Q: The target is a bacterial PTS EIIA type-4 domain-containing protein, with this sequence: MTGIVICHKSLAFDLIETASTILGHKEDLHGFSNEKITTEEAVTQIKSLIKTIGDPENVVFMVDLQGGNCWTIAKILTRSHSGYFVLSGVNLPMIFSFLTKKNQLSALDLIHTIEKDAHRGILLEP

The starting binder is this nanobody, numbered sequentially along its chain: QVQLVESGGGLVQPGRSLRLSCAASGYDIAFYTMAWYRQAPGKQRELVASISTSGSTDYADSVKGRFTISRDNGKNTVYLQMNSLKPEDTAVYYCNVLHFRYWGQGTQVTVSS

A model of the two together, with the target as the first chain:
């Protein structure tokens, strides 16, 4: 499974760097910023990256905001490929789950697991 | 696997010119927006110039009219022509793939006054 984090500004890169520093790797995980680029051009560049990294059958897009421009870019990409998935509301628990479990689970089990783990990372305390 | 290698830096006198090169391997630059950044000692990296897949360019105000970004897709190489160099242009210069932020190792440019 390949992961592509698509966020506004530098958020994707800061999330990935933070996770990489803590876990010691960022294998199969890529960031993209939608800053100063049209939706059409962003889709084209991400398609080119996917082909460059070996045209993986399964990709999960982890985006900042449901309904935002990053989400729109990801949804357009999923229309052309049944092995592509979108998760919105990306957080560190989601990325940690991806990096630690991507080699243990099938693609379908992985995407459901990382969605669940993202929610589990949000707790109201005391 | 994906690499960017900058070259062409050096020590030059104010008012002179340098041309930086960025050779890419592992992907085709024709499909990406390419950029040059620089980092002076004690400062953050700053965007200097970018060139889109259609050839549209953008420049930092501090370099407009002096620097020119270009690309040669046949050589898979990006260039930064730096004219009328000033001491303030002293920095390590990095190329990258702008929207994915794949970085090269950088090349030092020193403008001695």
């Amino acid at each position: 499974m390949t992961g592509i984090v698509i966020c506004h500004k530098s958020l994707a890169f800061d999330l990935i760097e933070t996770a990489s520093t803590i876990l010691g790797h960022k294998e199969d995980l890529h960031g993209f910023s939608n800053e100063k680029i049209t939706t059409e051009e962003a889709v084209t560049q991400i398609k080119s990256l996917i082909k460059t990294i070996g045209d993986p059958e399964n990709v999960v897009f982890m985006v900042d905001l449901q309904g935002g421009n990053c989400w729109t870019i990801a949804k357009i990409l999923t229309r052309s490929h049944s092995g592509y998935f979108v998760l919105s509301g990306v957080n560190l628990p989601m990325i940690f789950s991806f990096l630690t479990k991507k080699n243990q689970l099938s693609a379908l089990d992985l995407i459901h697991t990382i969605e669940k783990d993202a929610h589990r990372g949000i707790l109201l305390e005391p | 696997q994906v690499q960017l290698v900058e070259s062409g830096g050096g020590l030059v006198q104010p008012g002179r010119s340098l041309r930086l090169s960025c050779a890419a391997s592992g992907y085709d630059i024709a499909f990406y927006t390419m950029a040059w950044y620089r980092q002076a000692p004690g400062k953050q990296r700053e965007l200097v110039a970018s060139i889109s897949t259609s050839g549209s360019t953008d420049y930092a105000d501090s370099v407009k009219g002096r620097f020119t970004i270009s690309r040669d897709n046949g050589k898979n190489t990006v260039y930064l022509q730096m004219n009328s160099l000033k001491p303030e242009d002293t920095a390590v210069y990095y190329c990258n793939v702008l929207h994915f932020r794949y970085w090269g190792q950088g090349t030092q440019v020193t403008v001695s006054s």

A: All structures and binding effects here are model predictions, so experiments might show something different.

Q: Is the binder predicted to be improved by Y27N?

A: It appears so, and this mutant becomes the current lead. In the binder's CDR1 loop, Y27 rests against the target's T52, whereas the smaller asparagine only grazes it. The contacts do not explain the gain.

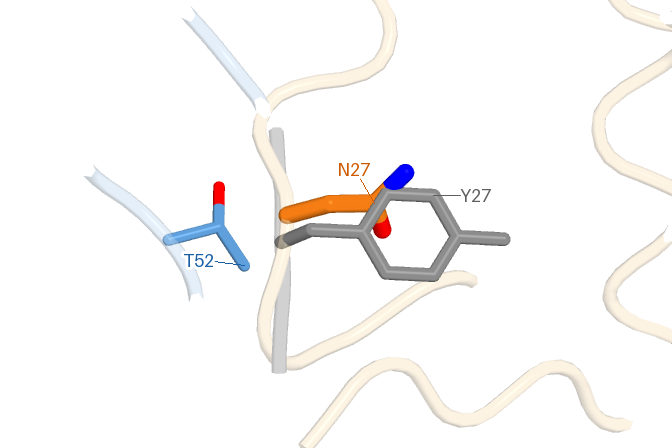
Y27N beside the target's T52, with the old side chain gray, the new one orange and target residues blue. The close-ups each come from a single predicted structure, whose polar contacts are dashed; the description keeps to bonds found in a majority of the models.

Q: Is predicted binding worse or better with R101K?

A: Much worse. R101, in CDR3, hydrogen-bonds to the target's S10 and packs against S10 and F13. Lysine keeps only the F13 contact, which suggests that positive charge cannot substitute for arginine's reach and flat, hydrogen-bonding tip.

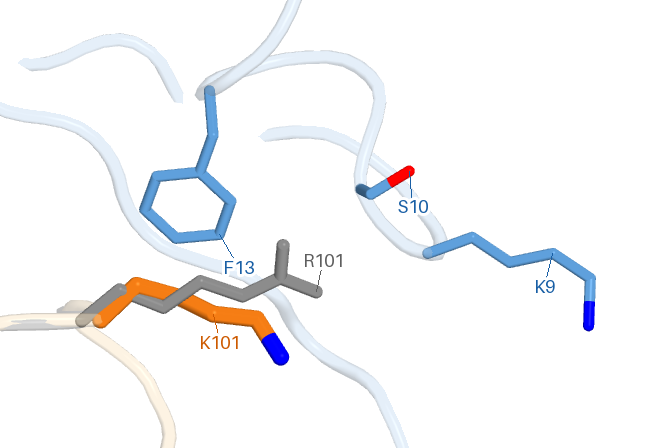
R101K with the target's K9, S10 and F13.

Q: Explain what R101Y does to modelled binding.

A: It impairs it severely. Tyrosine lies against the target's F13, but its hydroxyl does not recover arginine's bond to S10, and the packing on S10 goes too.

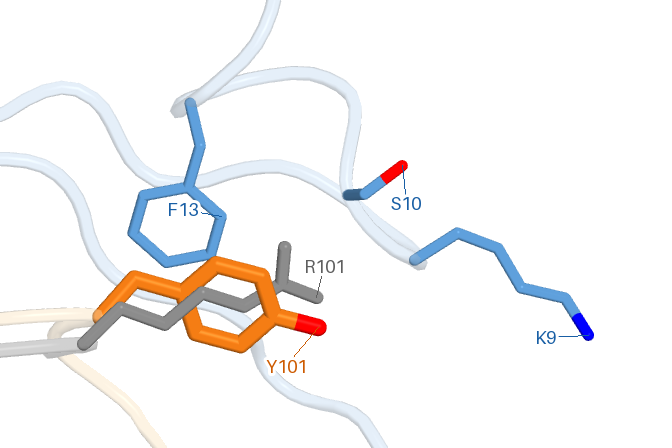
R101Y with the target's K9, S10 and F13.

Q: True or false: with H99W, the binder is expected to bind less well than the current lead.

A: True, far less well. H99, in CDR3, packs against the target's F32 and I37 and hydrogen-bonds to the backbone of the target's S33, through both its backbone and its side chain. With tryptophan there is no reliable placement of the binder, perhaps because the double ring is too bulky.

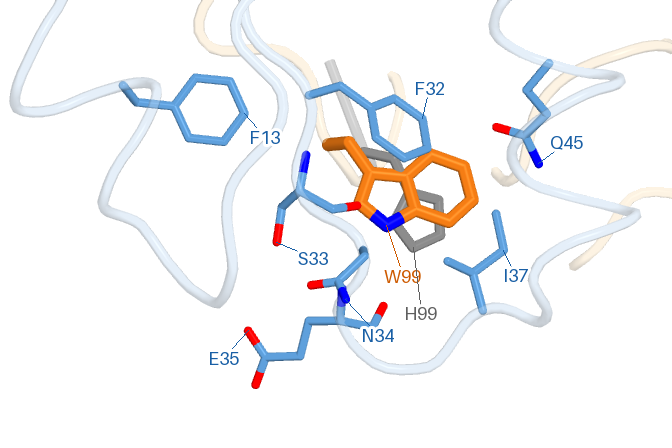
H99W laid onto the earlier design's pose, with target residues including F32, S33 and I37.

Q: Is the R101M mutant a stronger predicted binder than the current lead?

A: No, much weaker. Methionine is long and flexible enough to touch the target's F13, but it cannot donate a hydrogen bond and loses S10.

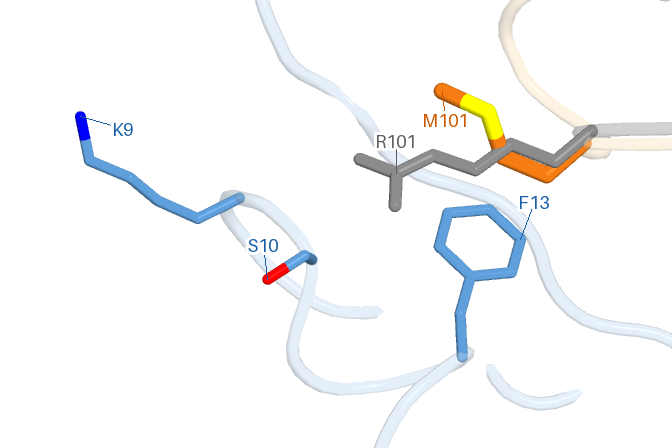
R101M with the target's K9, S10 and F13.

Q: Could N27Y+H99Q boost affinity?

A: No, it is predicted to reduce it. The restored Y27 only brushes the target's T52. Q99 keeps the packing and the backbone-to-backbone bond, but trades histidine's side-chain bond to the target's S33 for bonds to Q45 and the E35 backbone.

Elsewhere, the binder's L47 meets the target's K36, and its D58 and R101 form salt bridges with K36 and E35. However, its Y32 loses bonds to the target's S48 backbone and T52, and R101 stops packing on S10. The new contacts apparently fail to compensate, though the two mutations' shares are unclear.

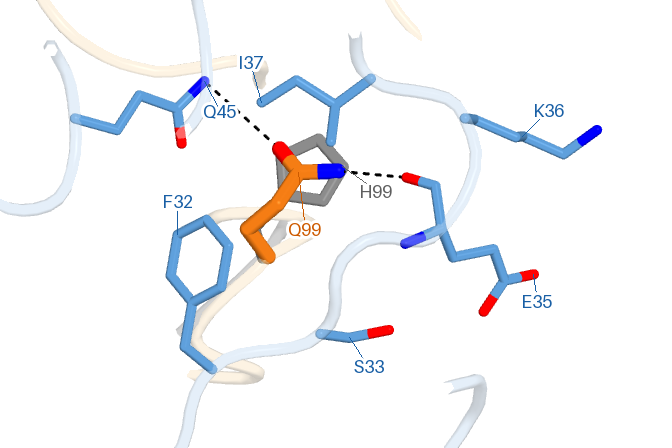
H99Q with target residues including S33, E35, K36 and Q45.

Q: Does Y32F improve the binder in the predictions?

A: It appears so, and it joins Y27N in the current lead. The binder's Y32, in CDR1, packs on the target's S48 and L49 and hydrogen-bonds to their backbone and to T52. Phenylalanine keeps the packing without those bonds. The hydrophobic ring may be what counts, with the hydroxyl's bonds not repaying the cost of shedding water.

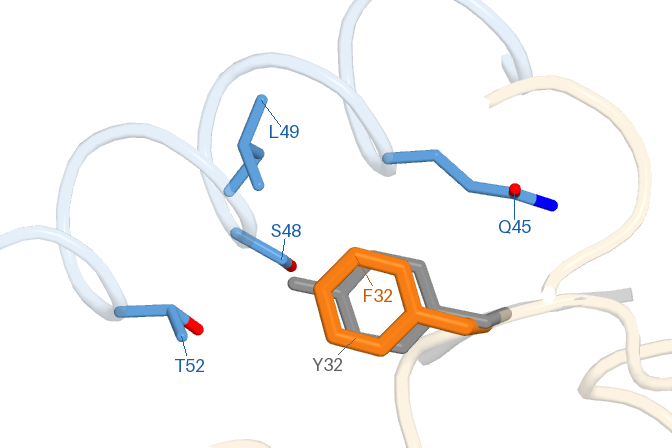
Y32F with the target's Q45, S48, L49 and T52.

Q: Is modelled binding worse or better with H99I?

A: Far worse. Histidine's contacts with the target's F32, S33 and I37 give way to an uncertain binding position. Isoleucine is branched and nonpolar, so it probably matches neither the ring's shape nor its hydrogen bonding.

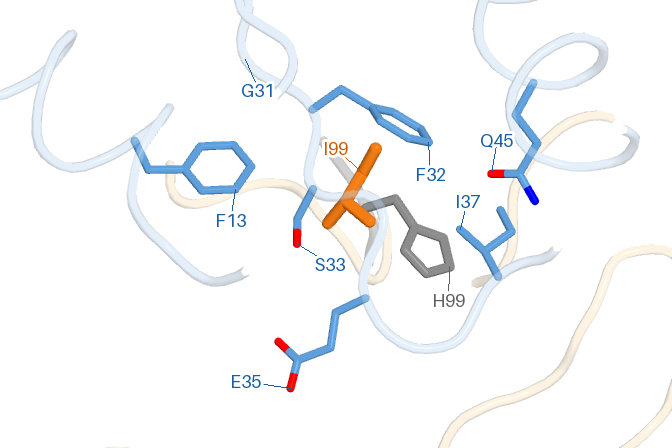
H99I laid onto the earlier design's pose, with target residues including F32, S33 and I37.

Q: What does F31H+T33S do to predicted binding?

A: It enhances it, and both CDR1 mutations enter the current lead. The binder's F31 by now only skims the target's Q45 and S48, while histidine settles against S48. Serine keeps threonine's hydrogen bond to Q45. A smaller, polar ring may suit this polar patch, but neither mutation can be credited alone.

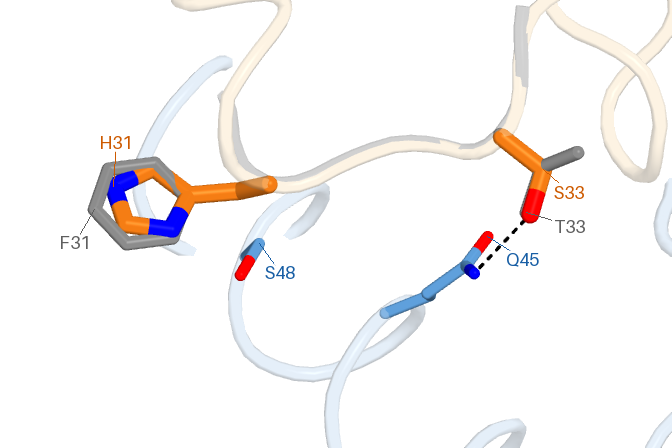
F31H+T33S with the target's Q45 and S48.

Q: True or false: R101F is predicted to bind less well than the current lead.

A: True, and by a wide margin. Phenylalanine keeps contact with the target's F13 but loses S10, as lysine, tyrosine and methionine do. Touching F13 seems insufficient.

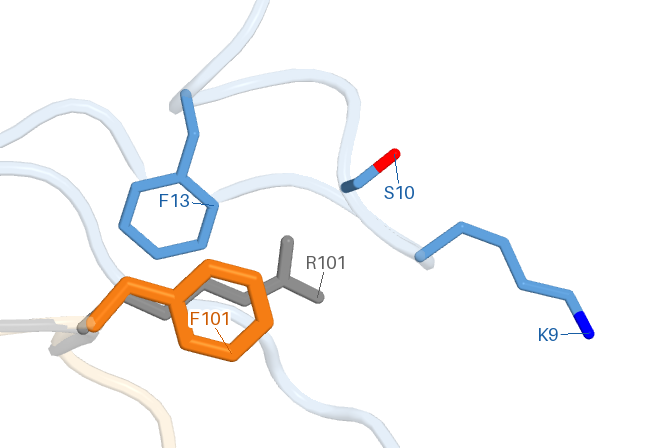
R101F with the target's K9, S10 and F13.

Q: Is the D58Y mutant expected to be a stronger binder?

A: No, much weaker. At this CDR2 position, both aspartate and tyrosine make only glancing contact with the target's K36, so the contacts leave the drop unexplained. Losing a negative charge near that lysine is one possibility.

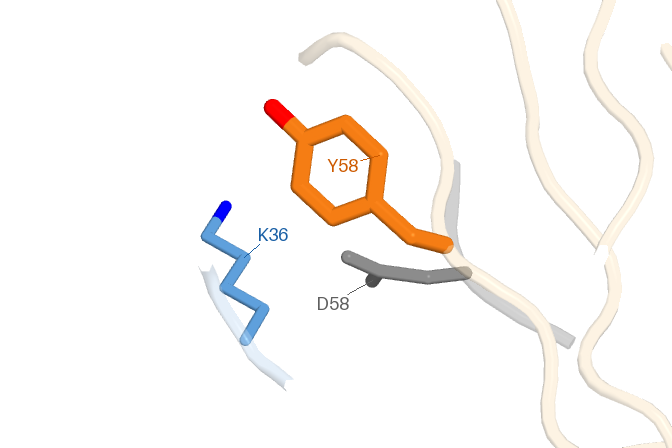
D58Y with the target's K36.

Q: Could H99Y raise affinity?

A: No, it is predicted to lower it sharply. The binder shifts on the target, and tyrosine finds no lasting contact in place of histidine's with the target's F32, S33 and I37. The longer side chain probably does not fit.

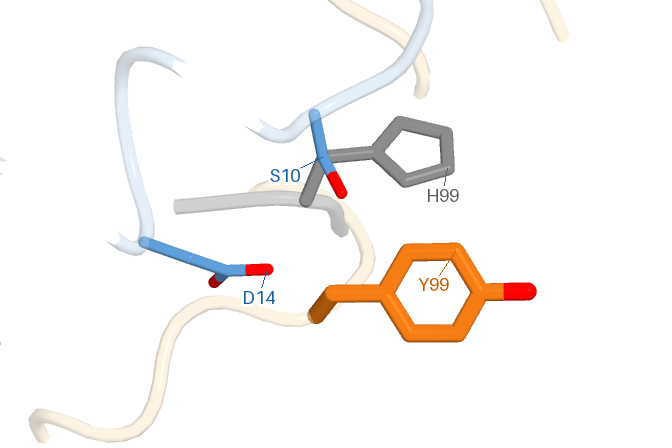
H99Y with the old binder laid onto the new pose, beside the target's S10 and D14.

Q: Is the binder improved by G26A+F32G?

A: It appears not; predicted binding worsens greatly. In CDR1, A26 presses on the target's T52, which glycine hardly reaches, and the binder's H99 gains a bond to the target's E35 backbone. But G32 gives up the ring's packing on S48 and L49 and merely grazes Q45. That loss is a plausible cause, though the mutations are not separated.

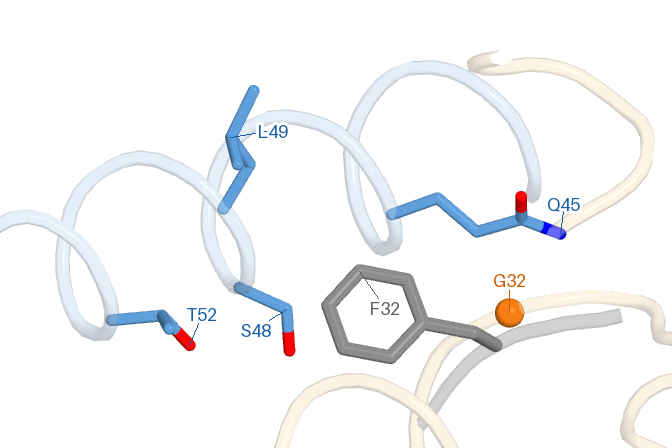
F32G with the target's Q45, S48, L49 and T52.

Q: Is predicted binding worse or better with N27S+Y102N?

A: Much worse. S27 gains a hydrogen bond to the target's T52, which asparagine only brushes. In CDR3, Y102 bonds to the target's H30 and packs on L49, while the shorter N102 holds no stable contact. The lost tyrosine may outweigh the new bond, but either mutation could contribute.

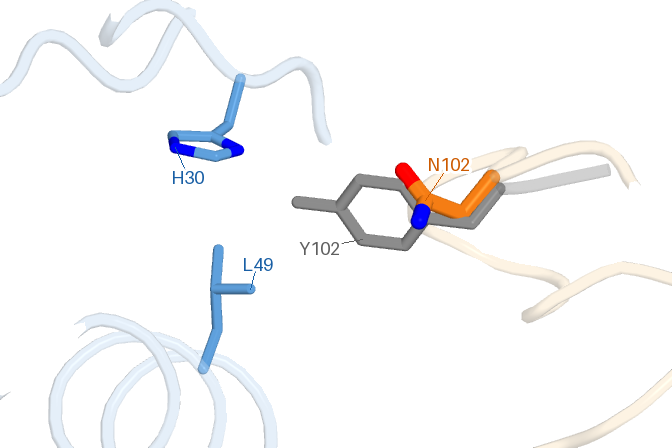
Y102N with the target's H30 and L49.

Q: Explain the expected effect of F100W on binding.

A: It impairs it. F100, in CDR3, nestles among the target's F32, Q45, I46 and L49. Tryptophan instead lies against H30, L49, T52 and I53 and bonds to H30, while the binder's Y102 loses both H30 and L49. The binder's H99 gains a bond to the target's E35 backbone. The larger ring seems to leave phenylalanine's niche and displace its neighbor.

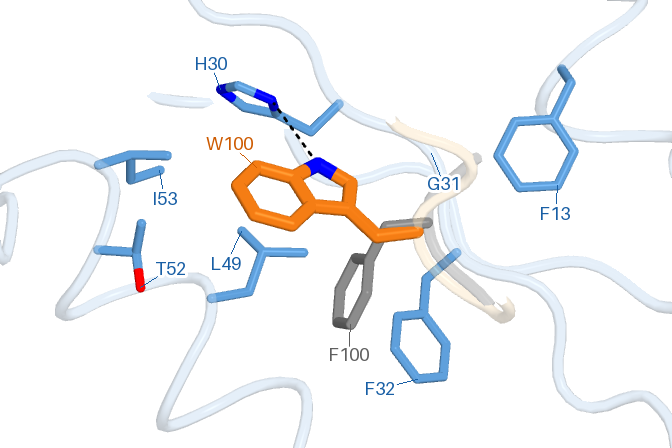
F100W with target residues including H30, F32, L49, T52 and I53.

Q: True or false: F100M+Y102T leaves the binder with weaker predicted binding.

A: True, it binds less well. Methionine retains the target's F32, Q45 and L49 but misses I46. T102 loses tyrosine's hold on H30 and L49, and the binder's R101 loses its bond to the target's S10. CDR3 seems to fit less snugly, though the cost cannot be assigned to one mutation.

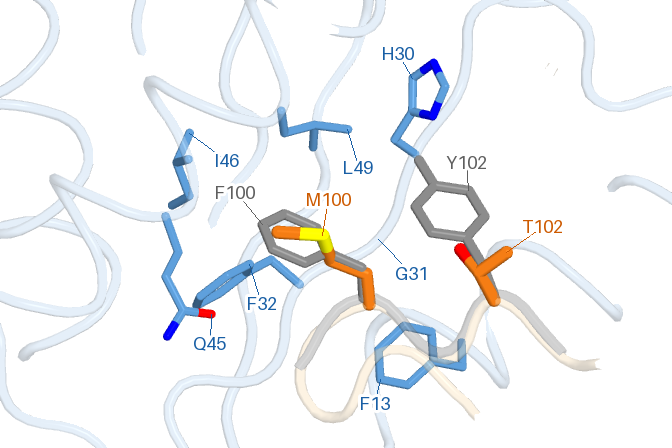
F100M+Y102T with target residues including H30, F32, I46 and L49.

Q: Is the F32H mutant a stronger binder in the predictions?

A: No, far weaker. The binder's F32 covers the target's S48 and L49, whereas histidine packs against Q45 instead. Its smaller, polar ring is probably a poor partner for the leucine.

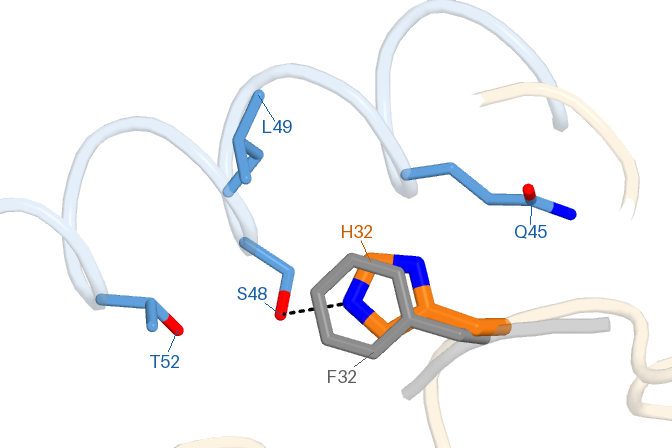
F32H with the target's Q45, S48, L49 and T52.

Q: Could T53I+Y102S strengthen binding?

A: No, it is expected to weaken it greatly. T53, in CDR2, hydrogen-bonds to the target's E41; isoleucine has no hydroxyl and leans on Q45 instead. S102 keeps neither of tyrosine's contacts with the target's H30 and L49. Both losses may matter.

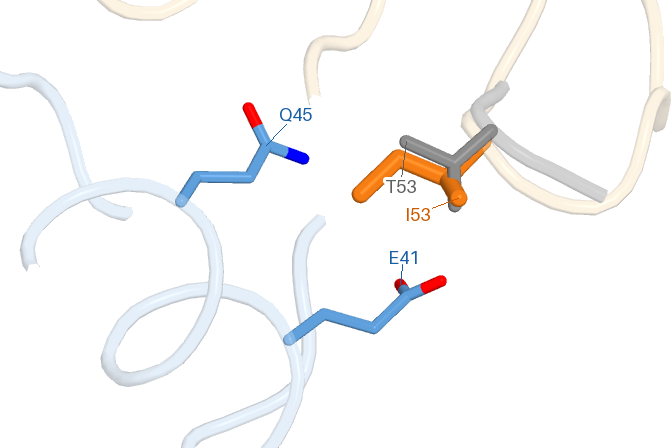
T53I with the target's E41 and Q45.

Q: Which design comes out best overall?

A: The one carrying Y27N+F31H+Y32F+T33S, all in CDR1. It is predicted to bind far better than the start, with a confidently modelled interface. Its sequence is: QVQLVESGGGLVQPGRSLRLSCAASGNDIAHFSMAWYRQAPGKQRELVASISTSGSTDYADSVKGRFTISRDNGKNTVYLQMNSLKPEDTAVYYCNVLHFRYWGQGTQVTVSS

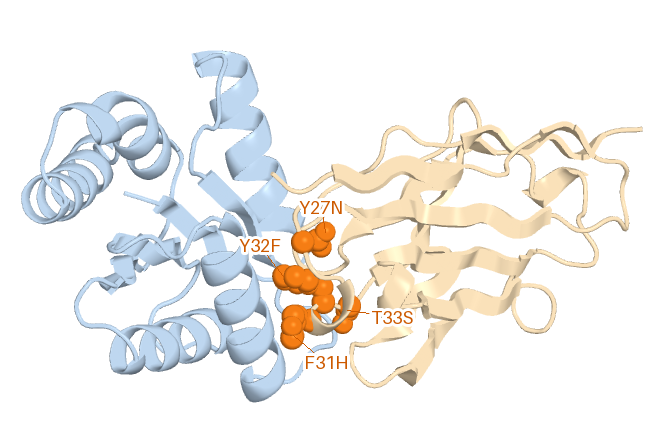
The whole final complex, with the target pale blue, the binder pale orange and side chains that differ from the start as orange spheres.

Q: What does this target want from a binder?

A: The predictions favor keeping CDR3 intact. The binder's H99 supplies a compact, hydrogen-bonding ring against the target's F32, S33 and I37. F100 fills the largely hydrophobic niche between the target's F32, Q45, I46 and L49, and R101 reaches S10 as well as F13. Y102 spans the target's H30 and L49, although its replacements all come paired with other mutations.

In CDR1, they favor phenylalanine at 32 over the target's S48 and L49, asparagine rather than tyrosine at 27 and, as a pair, histidine at 31 with serine at 33, facing S48 and Q45. In CDR2, they support keeping D58 and, less certainly, T53 with its bond to the target's E41.

They disfavor bulky or nonpolar replacements at binder position 99, a larger ring at 100, side chains at 101 that touch only F13, and small or polar substitutes at 32 and 102. Extra hydrogen bonds or salt bridges do not reliably improve predicted binding when established packing is lost.